# Fitting a nanobody to a phosphopantetheinyl transferase

Our target is a 4'-phosphopantetheinyl transferase from Bacilli, possibly just one domain of it. Every structure and binding change here comes from a prediction model, with no lab measurement behind it.

Target sequence: MVEEAIELLKQQTGIATKAEDWGEESVTLGSYEVDPDTIPVGIELPSFVLATMYLYMANQQEFVVYFLEDSFTHQSIAKGLLVDGKLVWSAV

Starting nanobody: QVQLVESGGGLVRTGGSLRLSCAASGSVRSLLLIKWYRQAPGLQREWIATIFGSNFYDYASSVEGRFTGSRENEETVYLYLNNLEPEDTAVYYCEVSLILRPKHYWGQGTQVTVSS

Here is the predicted structure of the unmutated complex.
Amino acid sequence: MVEEAIELLKQQTGIATKAEDWGEESVTLGSYEVDPDTIPVGIELPSFVLATMYLYMANQQEFVVYFLEDSFTHQSIAKGLLVDGKLVWSAV
Amino acid sequence: QVQLVESGGGLVRTGGSLRLSCAASGSVRSLLLIKWYRQAPGLQREWIATIFGSNFYDYASSVEGRFTGSRENEETVYLYLNNLEPEDTAVYYCEVSLILRPKHYWGQGTQVTVSS
Repeated sequence: MVEEAIELLKQQTGIATKAEDWGEESVTLGSYEVDPDTIPVGIELPSFVLATMYLYMANQQEFVVYFLEDSFTHQSIAKGLLVDGKLVWSAV
Repeated sequence: QVQLVESGGGLVRTGGSLRLSCAASGSVRSLLLIKWYRQAPGLQREWIATIFGSNFYDYASSVEGRFTGSRENEETVYLYLNNLEPEDTAVYYCEVSLILRPKHYWGQGTQVTVSS
């Protein structure tokens, strides 16, 4: 949820934010639509994933916290932080 | 692949309004992260607006209160330009990022000219 994104951004960057600072959107993606450079190395994606993404903008920098899950089972797959589109932190 | 087309530019008098559109074609299930930029001749490209998903909108201070972003659907977003001034004269571009997906996409731009 957005509280997880707030904590993750704070832990990784020191930036404190509030829930209203964030945009949220979810989208179902086929595994072929996911750029391997944006997720942890070596994970195998199911055919369809649900991506929940949180956006924070500051000083013209773009921060995205994402959470991936299997779109059918809802099992957690990965999470990560993108800064200006580049993966800077991730976990399984 | 994804192709972006900006449209809606034109010539308008000071104080006038325009609606710009950024329309995508191809396999675009989401224009998820859209940024608007503008570039006047001889100047650097200036970020002016970000639209994320259905309900996040952020604007540069130079246009806040005058420009408004709107999502029409998954393939089209609008930027409403109100109370235009000669300083707003520029080519306006949209850029789409397909977060977690390959590469950013840019359109060819649409010219906005504001006469005094």

Numbering runs sequentially along each chain, without an antibody scheme. The nanobody sits against the target's strands and neighboring loops. From CDR1, L32 touches target E25 and M53, and K35 forms a salt bridge with target E62. From CDR2, F52 and F56 cover target W22 through E25, M53, L55 and M57. From CDR3, I99 meets target M53 and V64, R101 meets target E33, and L100 rests on target L29 and Y66, with a backbone hydrogen bond to target D35.

Each mutant alters the incumbent, our best nanobody so far, and is compared with it.

## Mutant 1

S30→T + F52→I is predicted to weaken binding sharply. Binder S30 only grazes target V27, but F52 spreads across target G23, E24, E25, M53 and L55. Branched isoleucine may substitute poorly for a flat ring, though the mutant has no reliable pose to inspect.

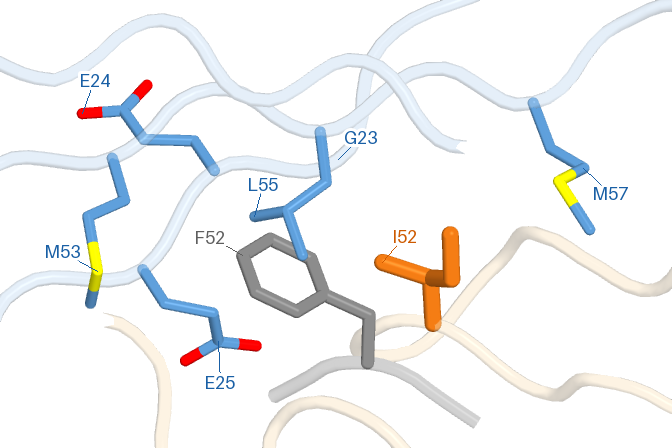
F52→I near target G23, E25 and M53, with the old side chain gray, the new one orange and target residues blue. Throughout, dashed lines are the polar contacts of just the one model drawn; the text goes by what most predictions agree on, which may be fewer bonds.

## Mutant 2

With N55→F + R101→P, predicted affinity falls. Binder position 55 makes no lasting contact either way. Proline touches target D35 instead of E33, while binder L100 loses target L29 and its backbone bond to D35. Proline's rigidity plausibly distorts the loop.

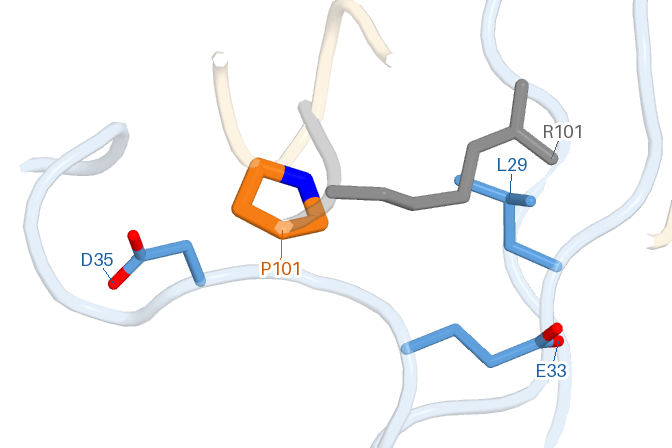
R101→P near target L29, E33 and D35.

## Mutant 3

S30→R + F52→T ranks far lower. Again no trustworthy pose emerges. Threonine offers much less nonpolar surface than phenylalanine, but we cannot separate that from the new CDR1 arginine.

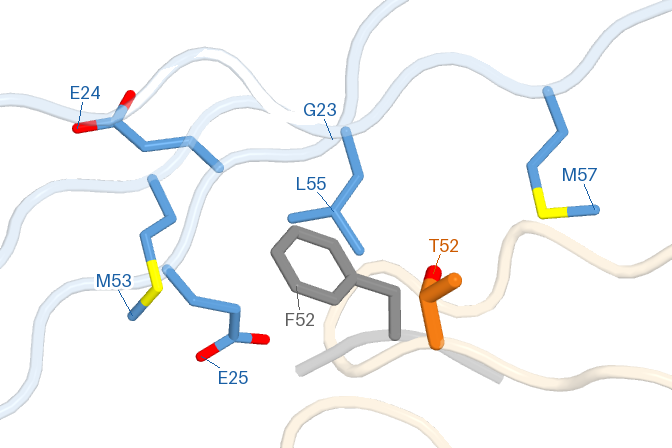
F52→T near target G23, M53 and L55.

## Mutant 4

S97→R + R101→Q is predicted to improve binding. Where serine had no stable partner, arginine forms a salt bridge with target E62. Glutamine keeps the contact with target E33, suggesting that position 101 needs no positive charge. This becomes the incumbent.

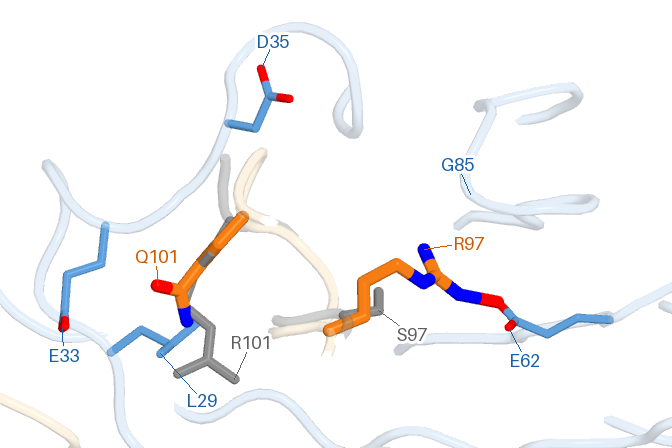
S97→R + R101→Q near target E33 and E62.

## Mutant 5

I99→V + P102→A leaves predicted binding essentially unchanged. Valine touches target M53, as isoleucine does, along with V64. Alanine takes over proline's contact with target D35. The swaps look conservative, and the incumbent stays.

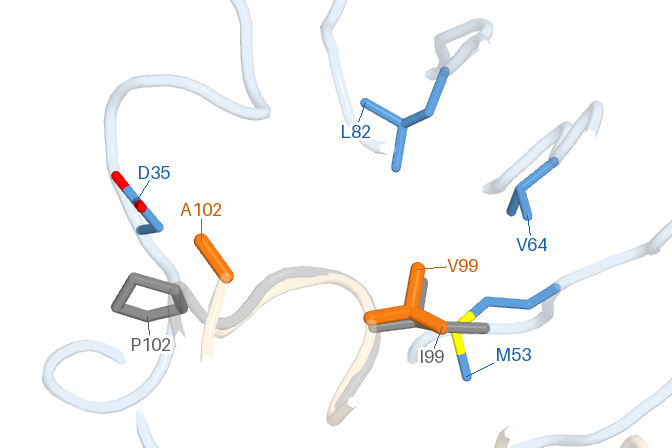
I99→V + P102→A near target D35, M53 and V64.

## Mutant 6

For L100→M + P102→A, predicted affinity rises. Methionine retains target L29, Y66 and the D35 backbone bond, then adds target L68 and a hydrogen bond from its backbone to target T38. Binder Q101 gains target L29, and alanine still touches target D35.

A long, flexible side chain may settle better into this hydrophobic patch, perhaps helped by removing proline. We carry both mutations forward.

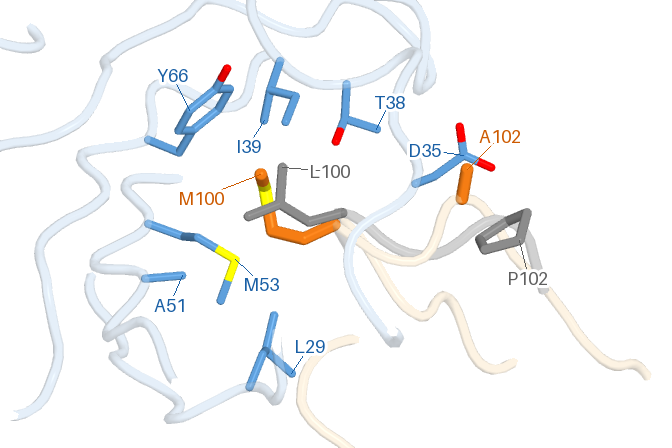
L100→M + P102→A near target L29, D35, T38 and Y66.

## Mutant 7

S30→N + I99→V is predicted to impair binding. Asparagine gains a hydrogen bond to target E33, and valine keeps target M53 and V64, but binder Q101 loses target L29. An added hydrogen bond need not pay, possibly because polar groups must shed water to form it.

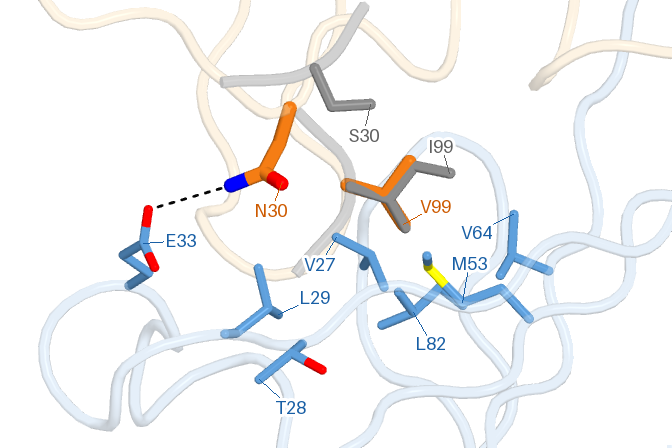
S30→N + I99→V near target E33, M53 and V64.

## Mutant 8

I99→A + M100→L ranks lower. Alanine gives up target V64 while gaining L29, and leucine trades target L68 for V34 and M53. Binder Q101 exchanges its packing for a hydrogen bond to target E33's backbone. The shorter side chains may fill this surface less well.

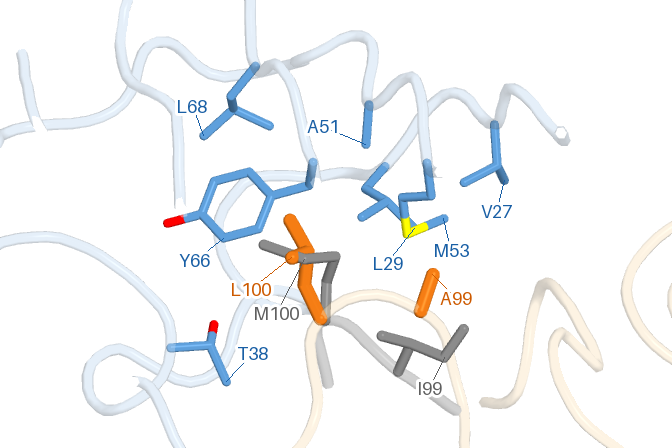
I99→A + M100→L near target L29, M53, Y66 and L68.

## Mutant 9

With L33→N + R97→K, predicted binding holds about steady. Lysine loses arginine's salt bridge to target E62, while asparagine hydrogen-bonds to that glutamate, perhaps compensating. Binder F52 slides from the target's G23–E25 stretch toward Y56, M57 and E62. We keep the incumbent.

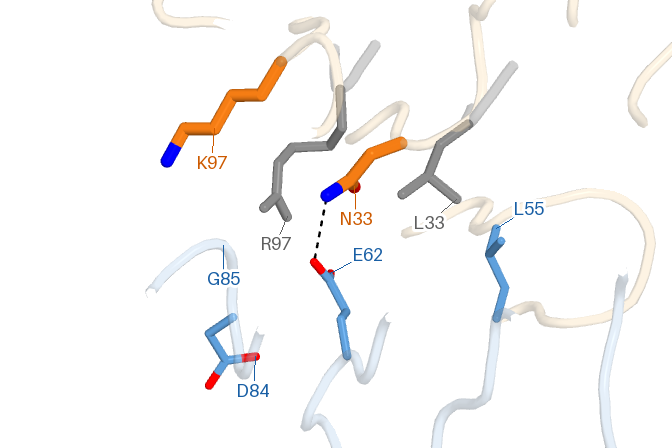
L33→N + R97→K near target L55 and E62.

## Mutant 10

F52→W + I99→L is predicted to impair binding severely. Tryptophan keeps most of phenylalanine's partners but loses target E24, leucine retains target M53 and V64, and binder Q101 leaves target L29. Such modest changes hardly explain the drop, though side-chain shape may matter.

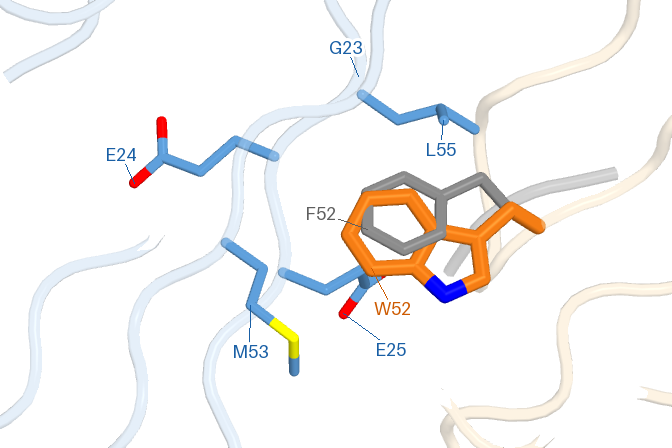
F52→W near target E24, M53 and L55.

## Mutant 11

Predicted affinity falls steeply with F52→Y + Q101→V. Tyrosine retains only target L55, and binder F56 loses target G23. Valine keeps target L29 but drops E33. Tyrosine's hydroxyl may be hard to accommodate, although both loops lose contacts.

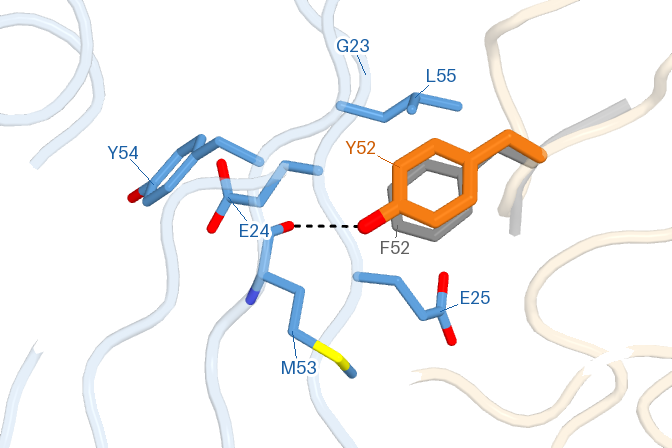
F52→Y near target G23, M53 and L55.

## Mutant 12

With F52→K + R97→H, predicted binding is reduced. Lysine abandons the ring's site for target M57 and the backbone of target D21, and binder F56 loses target L55 and M57. Histidine replaces the salt bridge to target E62 with a hydrogen bond. Positive charge seems a poor exchange for aromatic packing, even near acidic residues.

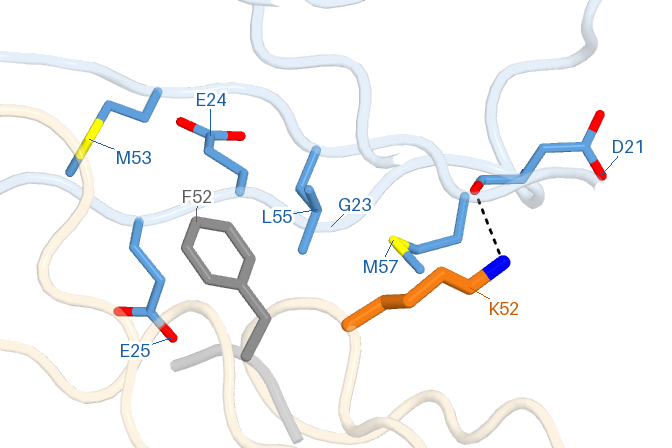
F52→K near target D21, L55 and M57.

## Mutant 13

R29→Y + D58→N is predicted to weaken binding. Binder R29 forms a salt bridge with target E33, which tyrosine merely brushes. Position 58 stays at the fringe of target M57 either way, so the lost charge pair is the likelier cause.

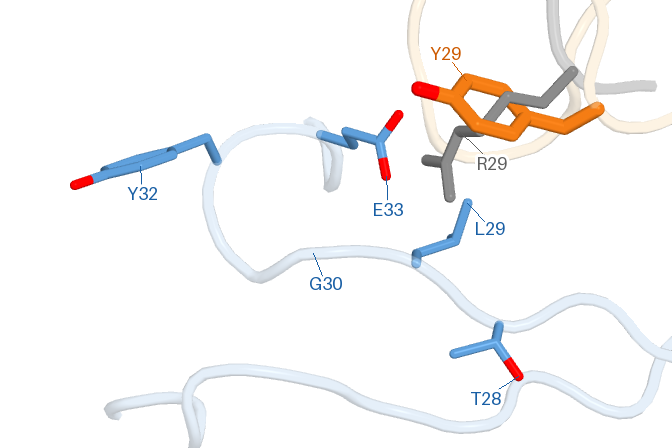
R29→Y near target L29 and E33.

## Mutant 14

L33→W + I99→R makes little difference to predicted affinity. Tryptophan lies against target E62 and hydrogen-bonds to it. Arginine leaves target V64, keeps M53, gains V27 and forms a salt bridge with E25. But the pose shifts, breaking the salt bridges of binder R29 and K35. Gains and losses may cancel, and the incumbent stands.

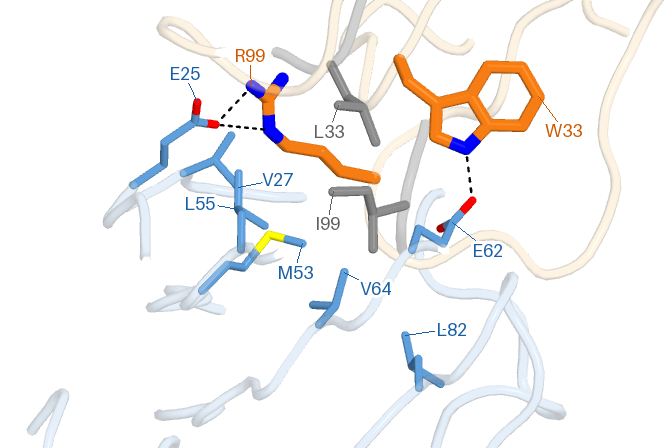
L33→W + I99→R near target E25, M53 and E62.

## Mutant 15

L33→M + F52→G ranks much lower. Methionine settles on target L55 and E62, which leucine only skims. Glycine, however, scarcely reaches the target, and binder F56 loses target G23. The missing ring probably leaves a gap that methionine cannot make up for.

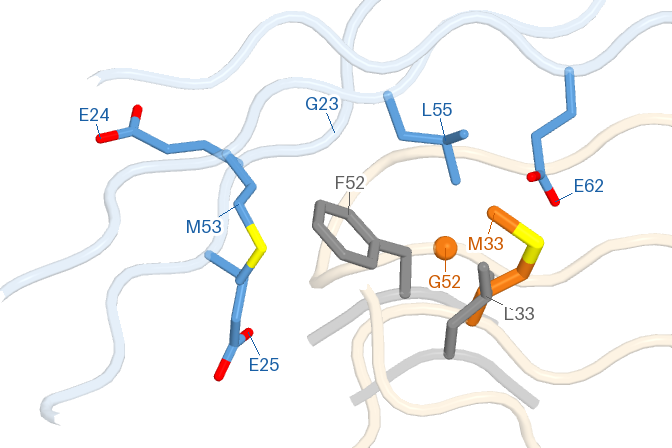
L33→M + F52→G near target G23, L55 and E62.

## Mutant 16

L32→Y + R97→Y is predicted to strengthen binding. Binder Y32 extends beyond leucine's contact with target E25 to V27 and M53. Binder Y97 lies against target E62 in place of the salt bridge, and framework W47 moves from target Q60 to M57.

Binder R29 also loses its salt bridge, so broader packing apparently outweighs the lost charge pairs. Neither tyrosine is tested alone, and both enter the incumbent.

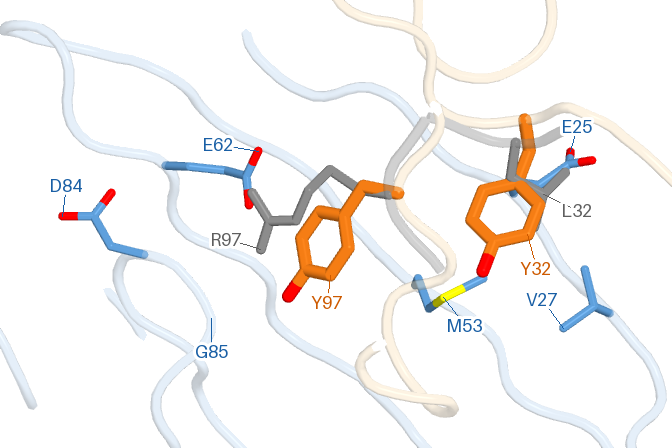
L32→Y + R97→Y near target E25, V27, M53 and E62.

## Mutant 17

With G53→Y + I99→L, predicted binding is greatly reduced. Tyrosine presses on target E25, which glycine hardly reaches, and leucine keeps target M53 and V64. Despite new hydrogen bonds nearby, binder F52 loses target M53 and F56 loses target G23. The added bulk may displace CDR2, though leucine could contribute.

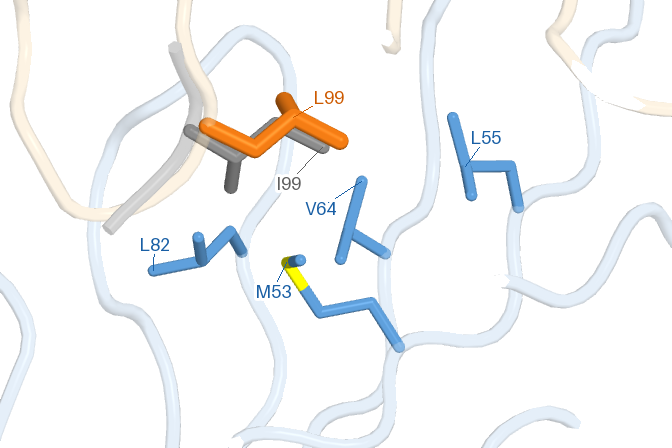
I99→L near target M53 and V64.

## Mutant 18

Y97→R + I99→V is predicted to weaken binding substantially. Arginine restores the salt bridge to target E62, valine keeps target M53 and V64, and binder Q101 loses target L29. The contacts do not account for so large a loss. Tyrosine may suit position 97 better alongside binder Y32, but valine clouds the comparison.

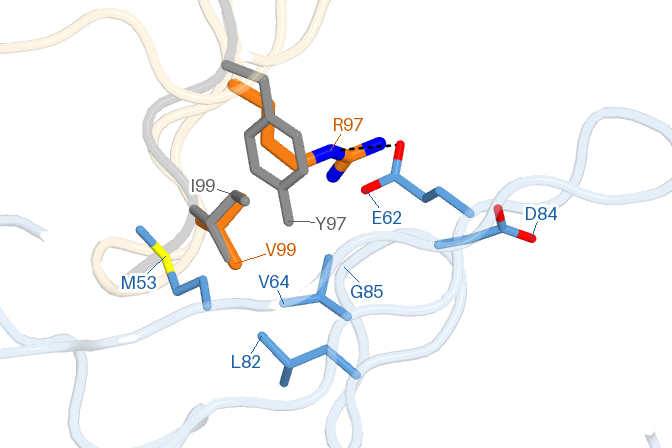
Y97→R + I99→V near target M53, E62 and V64.

## What this target wants

Mutant 16 is our best design overall, ranking far above the start with a confidently predicted interface. It carries L32→Y + S97→Y + L100→M + R101→Q + P102→A.

Final nanobody: QVQLVESGGGLVRTGGSLRLSCAASGSVRSLYLIKWYRQAPGLQREWIATIFGSNFYDYASSVEGRFTGSRENEETVYLYLNNLEPEDTAVYYCEVYLIMQAKHYWGQGTQVTVSS

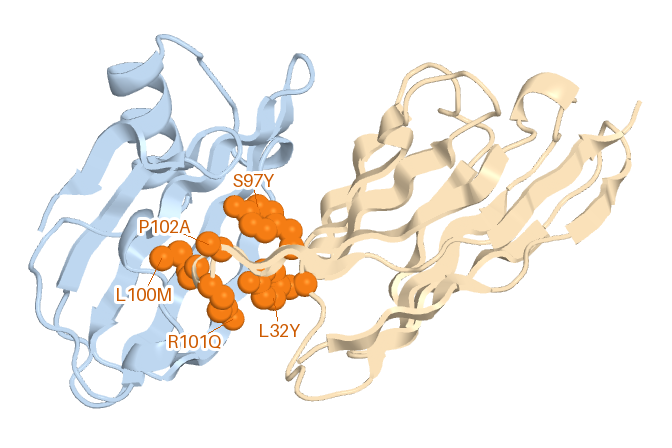
The final complex, with the target pale blue, the binder pale orange and side chains that differ from the start as orange spheres.

The predictions favor broad packing across the target's strands. In CDR2, that means phenylalanines at 52 and 56, covering target W22 through E25, M53, L55 and M57. Elsewhere they favor the tyrosine pair, with binder 32 over target V27 and M53, and binder 97 against target E62, which binder K35 still engages by charge.

In CDR3, they favor isoleucine at 99 on target M53 and V64, and flexible methionine at 100 on target L29, Y66 and L68, its backbone bonded to target D35. Glutamine at 101 and alanine at 102 complete the loop.

Because mutations come in pairs, the warnings are inferences. Every mutant replacing binder F52 ranks lower, even with another aromatic. The predictions also discourage bulk at binder 53, leucine or alanine at 99, proline at 101, and trading packing for extra charge pairs simply because this target is acidic.